The problem at this site on a DUF4332 domain-containing protein from the Terrabacteria group is how to grip a mostly helical surface rich in lysine, arginine, glutamate and glutamine. These side chains are comfortable in water, so a binder has to compensate for any hydration it strips away. The binder here is an antibody Fv, and all structures and binding outcomes are computed rather than measured.

Target sequence: MKRVEARTLRKTGVRTTEKLLKRAGTRSGRRELASATGLPERSILTWVNRADLMRVKGIGEEYSDLLEAAGVETCKELRNRNAQSLLGRMTQINSKKRLVRRLPTEVMVRRWVDHAKELPPAVSH

Starting Fv: VH: QVQLVQSGAEVKKPGASVKVSCKASGYTYTYDGTNWMRQAPGQGLEWMGWIDISDGDTTYADKFQGRVTFTLDTSISTAYMELSRLRSDDTAVYYCARDDPLDPSPFAYWGQGTLVTVSS VL: DVVMTQSPLSLPVTLGQPASISCRSSQSLVVSPTVTNLHWYLQKPGQSPQLLIYLASNRASGVPDRFSGSGSGTDFTLKISRVEAEDVGVYYCMQGLYLPFTFGQGTKLEIK

Computed backbone of the complex, before any changes:
């Protein structure tokens, strides 16, 4: 997210990932926010997906970027993944993109998958 | 289903450049990229690098750095590999390949290959 | 660069008999106890390579169960329990952990 985009969101009262999810977790909410800000609805969805992943304990910005690059955009997707296969995928991506300094352990990925199963839905399409 | 279709064979002189295309169909994911490999006649496979289709980020094997450029035209789902200052030992079949995003399988889908012949 | 060394380079086999191909890496390819970034490909005559085994031991979609992969660390094996005529071609191991990604020299499997 660029500084101009972040400033534009803040002007509408969206200052946190929690507020972004609450305001733009639904398609109608994203459309309304896009209209109010002039930001592309697609960009808003990307940021909402990132905020959704960051609800999982242990997932910050770096790991959410790696998960997205590995094809996991939301908790709904994460909860359905096999941890071994996902770690293999993340490793291949990180070798190419160097998105994180330290790969997660398989134990960490399994805990993420389990935690995602406990979280209520926050993003709808 | 995923298919990768490459441009046709090319004959080039030393010092020229070649640009090979790789068009993807049946592939809807935007979070992966296109790998490029080559295979000289009678030889093994060599990874040349990769381009991320989401943002155009590139990674080149050191051997090719400075001579190879990967680009995208996302409007037609096509990746390109351009190799410059061609030498006779660049004669090879060039392949594009992509991973399987559901089964995290590296190079699950391959193009048919493009023969590039460099001769004087 | 991680060097991948295959053995044998030429493998004549009688139809219906087992075949075994070894691959050794110059560095460990282990990421976790169950994740090892070693993969196997078959290139049939006149064709593009096709994925057989990923992460050392997982068969790719559509690959018959007569193919199996094993190994960890630096030593890996691809086994074919009963060779069929369609198995002819060159087999490559590949490591996907360290850049540049590297392939073994290839093992040419032929029917004698």
């Amino acid at each position: 997210m660029k500084r101009v985009e972040a400033r534009t969101l803040r002007k509408t009262g969206v200052r946190t990932t929690e507020k972004l999810l609450k305001r733009a977790g639904t398609r109608s909410g994203r459309r309304e926010l896009a209209s109010a800000t002039g930001l592309p609805e697609r960009s808003i969805l990307t940021w909402v997906n990132r905020a959704d992943l960051m609800r999982v304990k242990g997932i910050g910005e770096e790991y959410s970027d790696l998960l997205e690059a590995a094809g996991v955009e939301t908790c709904k997707e994460l909860r359905n993944r096999n941890a071994q296969s996902l770690l293999g995928r993340m490793t291949q991506i990180n070798s190419k993109k160097r998105l994180v300094r330290r790969l997660p352990t398989e134990v960490m990925v399994r805990r993420w998958v389990d935690h995602a199963k406990e979280l209520p839905p926050a993003v709808s399409h | 289903q995923v298919q990768l279709v490459q441009s046709g064979a090319e004959v080039k002189k030393p010092g020229a450049s070649v640009k090979v295309s790789c068009k993807a169909s049946g592939y809807t994911y935007t979070y992966d990229g296109t790998n490029w490999m080559r295979q000289a006649p009678g030889q093994g496979l060599e990874w040349m690098g990769w381009i991320d289709i989401s943002d155009g980020d590139t990674t080149y094997a050191d051997k090719f750095q400075g001579r190879v450029t990967f680009t995208l035209d996302t409007s037609i789902s096509t990746a390109y590999m351009e190799l410059s200052r061609l030498r006779s030992d660049d004669t090879a079949v060039y392949y594009c390949a992509r991973d399987d995003p559901l089964d995290p399988s590296p190079f699950a889908y391959w193009g048919q290959g493009t023969l590039v012949t460099v001769s004087s | 660069d991680v060097v991948m060394t295959q053995s044998p380079l030429s493998l004549p086999v009688t139809l219906g008999q087992p075949a075994s191909i070894s691959c050794r890496s110059s560095q460990s390819l282990v990421v976790s106890p169950t994740v090892t970034n070693l993969h196997w490909y078959l290139q049939k005559p006149g064709q593009s390579p096709q994925l057989l085994i990923y992460l050392a031991s997982n068969r790719a979609s559509g690959v018959p169960d007569r193919f199996s992969g094993s190994g960890s660390g630096t030593d890996f094996t691809l086994k074919i329990s009963r060779v069929e005529a369609e198995d002819v071609g060159v087999y490559y191991c590949m490591q996907g952990l360290y850049l540049p990604f590297t392939f073994g020299q290839g093992t040419k499997l032929e029917i004698k």

Numbering is sequential along each chain, and "the parent" means the best design so far.

Heavy-chain Y31H/light-chain N37L is predicted to outperform the starting Fv. Y31 rests against target A69 and G71, whereas the histidine lies against E68 and E73 and hydrogen bonds to E73. N37 only grazes target G88, T91 and Q92, while leucine packs against them. The backbone of heavy-chain D100 also gains a hydrogen bond to target R89, and light-chain V31 loses touch with target T91. Either mutation could account for the gain, and both carry forward.

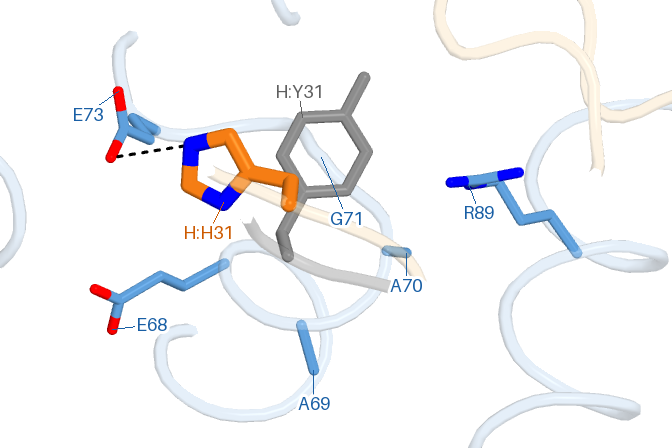
Heavy-chain Y31H near target E68, G71 and E73, with the old side chain gray, the new one orange and target residues blue. Here and below, any dashes link polar atoms that lie close in one sampled model; the text follows the consensus of the predictions, so the two can differ.

With heavy-chain D32Y, modelled association with the target seems to deteriorate. The aspartate forms a salt bridge with target R89, and tyrosine replaces it with packing on A70, G71 and R89. The added surface apparently does not repay the lost charge pair, so D32 stays.

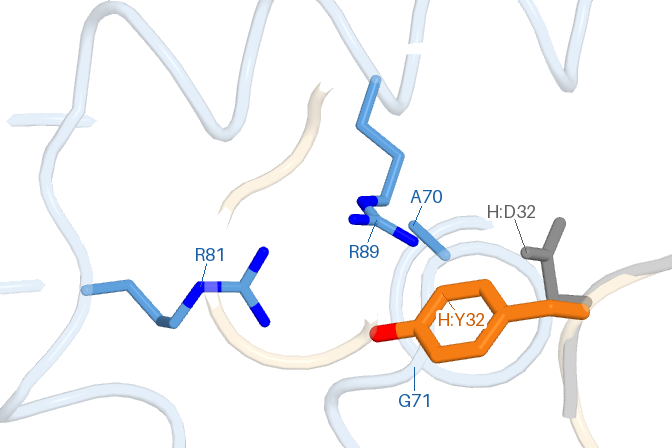
Heavy-chain D32Y with target A70, G71, R81 and R89.

The light-chain T34S variant is expected to associate about as readily as the parent. Serine preserves the hydrogen bond to target E106, along with the packing and backbone hydrogen bond at Q84, although heavy-chain D100 loses its bond to target R89. Threonine's methyl group looks dispensable, but removing it brings no advantage and the parent is kept.

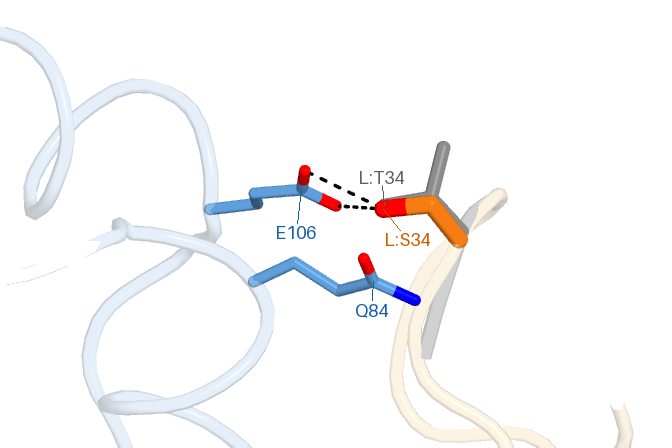
Light-chain T34S with target Q84 and E106.

For heavy-chain D55S/light-chain T34I, predicted affinity is lower than the parent's. S55 gives up the salt bridge to target K97, and heavy-chain D57 loses its own as well. Isoleucine keeps the contacts with target Q84 but has no hydroxyl to offer E106, and light-chain S32 also stops bonding to that glutamate. Either set of polar losses could be responsible, and neither mutation is retained.

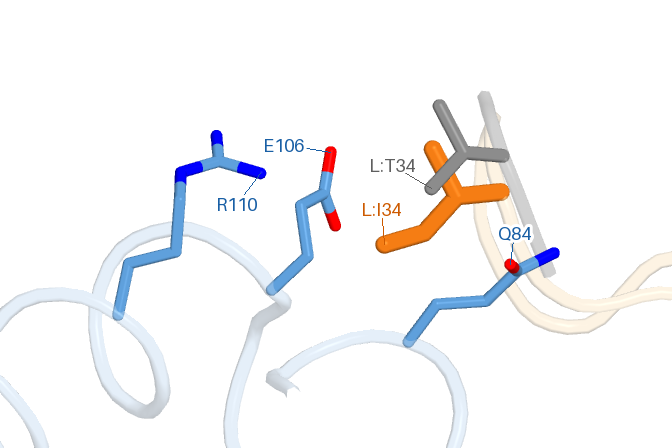
Light-chain T34I with target Q84, E106 and R110.

When you put light-chain S32K into the binder, predicted affinity falls sharply. Serine hydrogen bonds to target E106. Lysine might seem a natural partner for that acid, but it settles against target L103 instead. Across the interface, heavy-chain D57 and T59 lose their bonds to target K97 and K96, respectively, which suggests that the long side chain disturbs the overall fit. S32 stays.

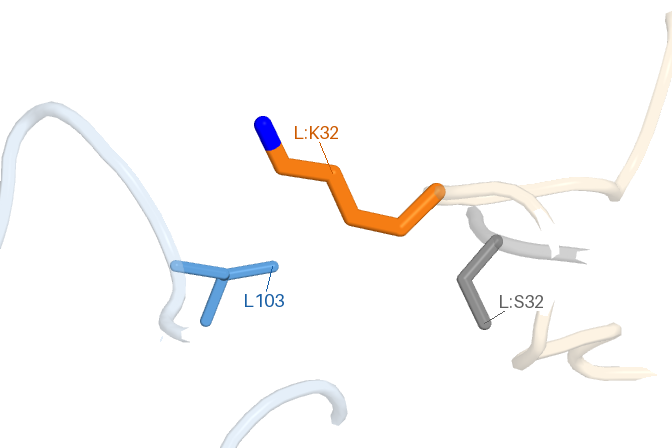
Light-chain S32K beside target L103, with the old binder laid onto the new pose.

Heavy-chain P106S is computed to outperform the parent. Proline hardly reaches target Q92, while serine hydrogen bonds to it. Giving the glutamine a polar partner is the likely benefit, and this variant becomes the parent.

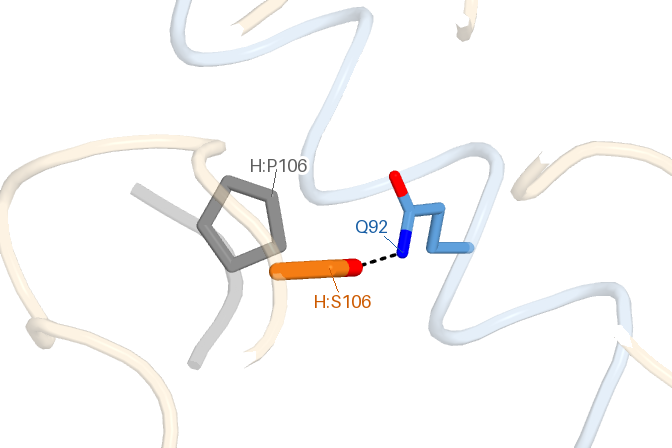
Heavy-chain P106S beside target Q92.

With heavy-chain W50Y/light-chain L99F, predicted association deteriorates badly. In the parent, W50 lies against target K96 and K97, and L99 against target S95 and K96. The variant cannot be placed reliably on the target, so there are no new contacts to explain the drop or divide the blame. Both mutations are dropped.

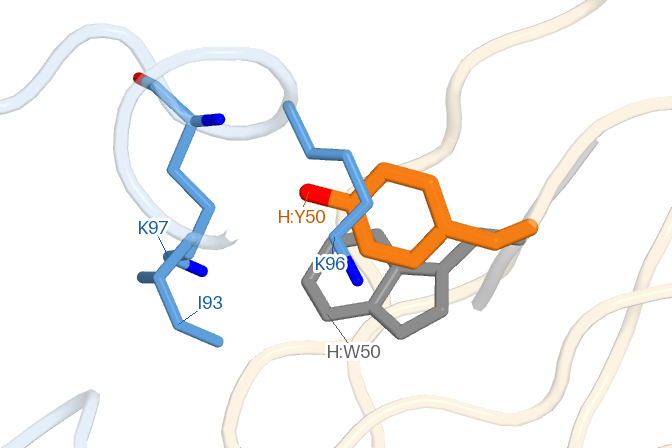
Heavy-chain W50Y laid onto the parent's pose, near target I93, K96 and K97.

The heavy-chain H31W variant is expected to associate far less readily than the parent. Histidine touches target E68 and G71 and hydrogen bonds to E73, while tryptophan yields no trustworthy binding arrangement. Since tyrosine was also accommodated here, the larger fused ring may simply be too bulky. H31 remains.

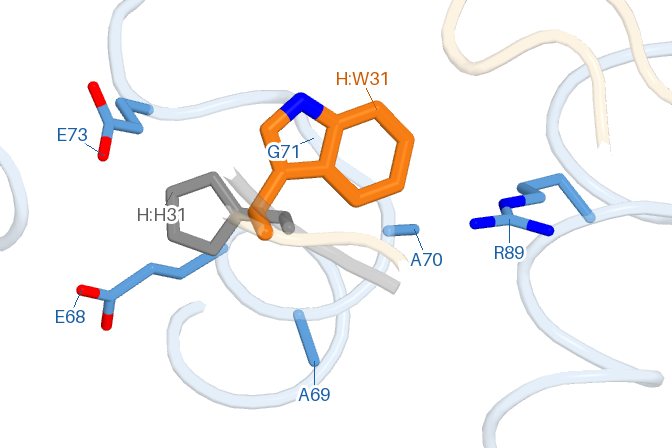
Heavy-chain H31W with target E68, G71 and E73.

For heavy-chain D32G/L102V, computed affinity is far lower. Glycine removes the side chain that packs and pairs with target R89, whereas L102 only brushes target R81. Given the D32Y result, the missing salt bridge is the natural suspect, but the mutations come together and the variant's placement is uncertain. The parent stands.

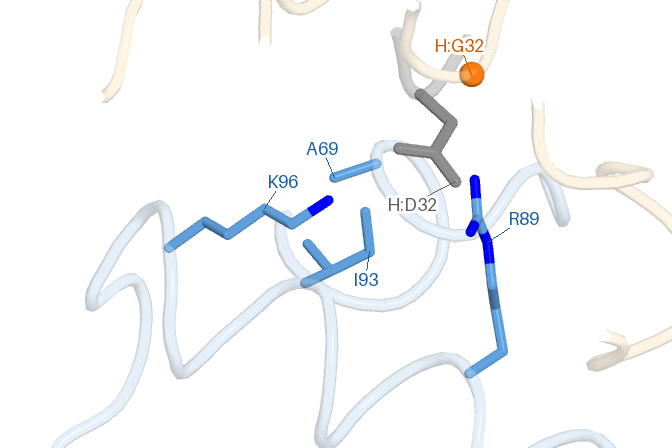
Heavy-chain D32G with target A69, R89, I93 and K96.

When you put in heavy-chain T59A/light-chain L99R, predicted affinity roughly holds. Alanine loses threonine's hydrogen bond to the backbone of target K96. Arginine gives up leucine's packing on target S95 and K96 but bonds to the K96 backbone itself, while lying against the like-charged target R98. Among other shifts, heavy-chain D99 gains a salt bridge to target K96, and light-chain H39 loses its hydrogen bond to target Q92. Gains and losses seem to cancel, and the parent is unchanged.

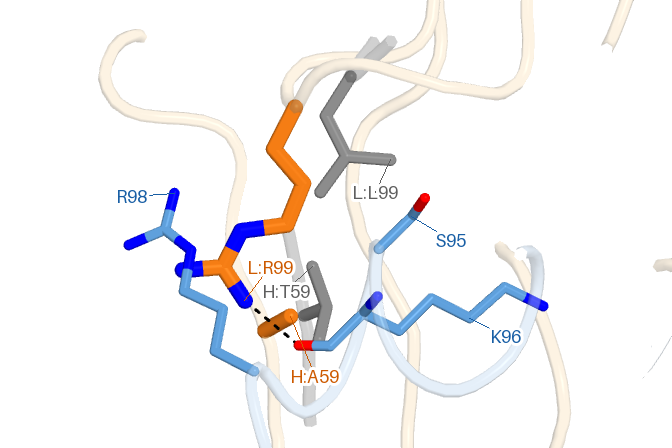
Heavy-chain T59A/light-chain L99R with target S95, K96 and R98.

Heavy-chain T59Y/light-chain G96E is predicted to underperform the parent by a wide margin. T59 bonds to the backbone of target K96, and light-chain G96 sits just within reach of target Q92. Both replacements are much larger, so crowding is plausible, but without a dependable model of the complex that remains a guess. Neither is kept.

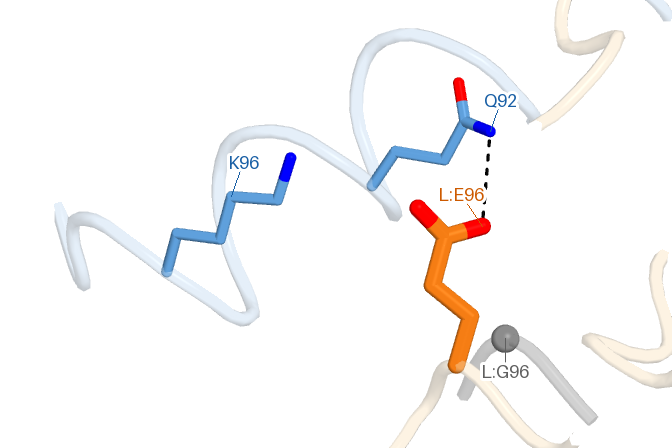
Light-chain G96E with target Q92 and K96.

With heavy-chain D32E/light-chain S32A, modelled association seems to deteriorate severely. Glutamate retains the charge that pairs with target R89 but carries it farther out, and alanine lacks the hydroxyl that bonds to target E106. No clear binding mode emerges to show which matters more, and the pair is discarded.

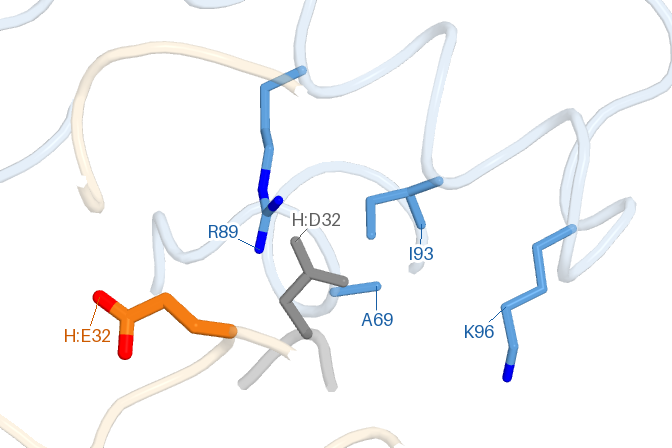
Heavy-chain D32E with target A69, R89, I93 and K96.

The heavy-chain W50E variant is expected to associate far less readily than the parent. An acid beside target K96 and K97 sounds attractive, but lysines also have long hydrocarbon stems that can lie along a tryptophan ring. The variant's geometry is unresolved, so loss of that broad surface is an inferred cause, though one consistent with the variant containing W50Y. W50 stays.

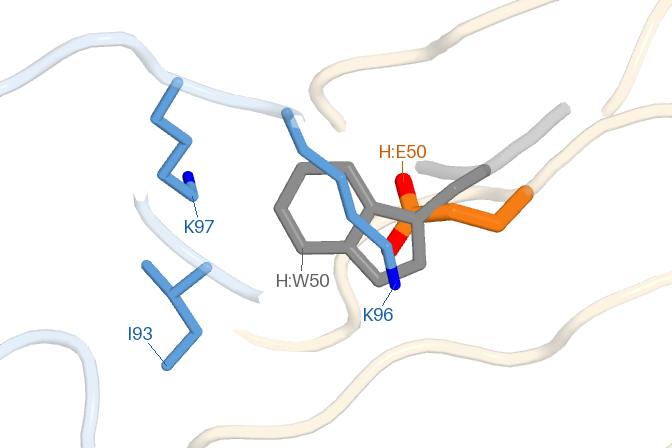
Heavy-chain W50E with target I93, K96 and K97.

For heavy-chain P104S, predicted affinity is higher than the parent's. Proline simply rests on target S85. Serine keeps that contact, packs against R89, and hydrogen bonds to R81 and the S85 backbone. The backbone of heavy-chain L102 now also bonds to target R81, and light-chain L55 shifts from target Q84 to S85. The new hydroxyl, perhaps helped by a freer loop, probably explains the gain, and the mutation is kept.

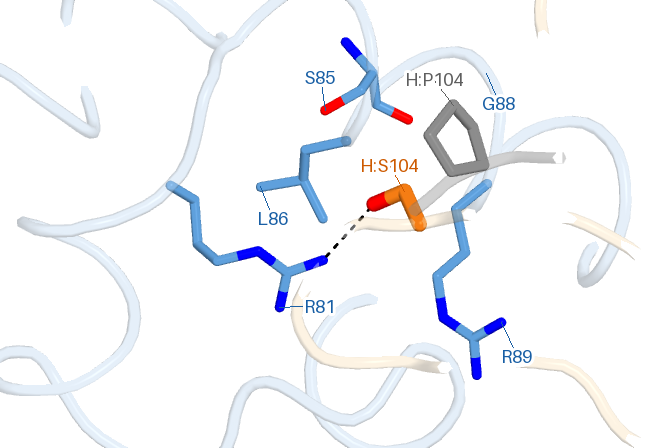
Heavy-chain P104S with target R81, S85 and R89.

The best design combines heavy-chain Y31H/P104S/P106S with light-chain N37L. It is predicted to bind far better than the starting Fv, and its interface is modelled with confidence.

Final Fv: VH: QVQLVQSGAEVKKPGASVKVSCKASGYTYTHDGTNWMRQAPGQGLEWMGWIDISDGDTTYADKFQGRVTFTLDTSISTAYMELSRLRSDDTAVYYCARDDPLDSSSFAYWGQGTLVTVSS VL: DVVMTQSPLSLPVTLGQPASISCRSSQSLVVSPTVTLLHWYLQKPGQSPQLLIYLASNRASGVPDRFSGSGSGTDFTLKISRVEAEDVGVYYCMQGLYLPFTFGQGTKLEIK

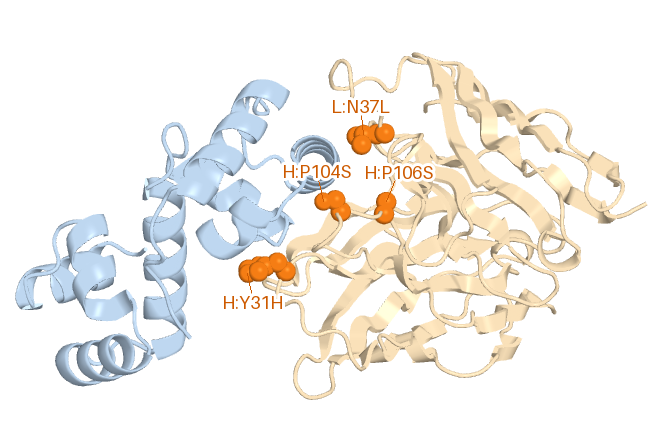
The final complex, with the target pale blue, the binder pale orange and side chains that differ from the start as orange spheres.

Against this target, the predictions favor aspartates facing the basic residues: heavy-chain D32 and D99 at target R89, and heavy-chain D52, D55 and D57 at target K97. They also favor compact hydrogen-bonding side chains. On the heavy chain, that means H31 for target E73, S104 for target R81 and S85, and S106 for target Q92. On the light chain, it means S32 plus threonine or serine at 34 for target E106.

For packing, the preferred residues are heavy-chain W50 against target K96 and K97 and light-chain L37 against target G88, T91 and Q92, though the benefit of L37 is never separated from that of heavy-chain H31. The predictions argue against tryptophan at heavy-chain 31, lysine at light-chain 32, and replacing heavy-chain D32 or W50. They also caution against trading a well-fitted side chain for a charged one just because the opposite charge is nearby.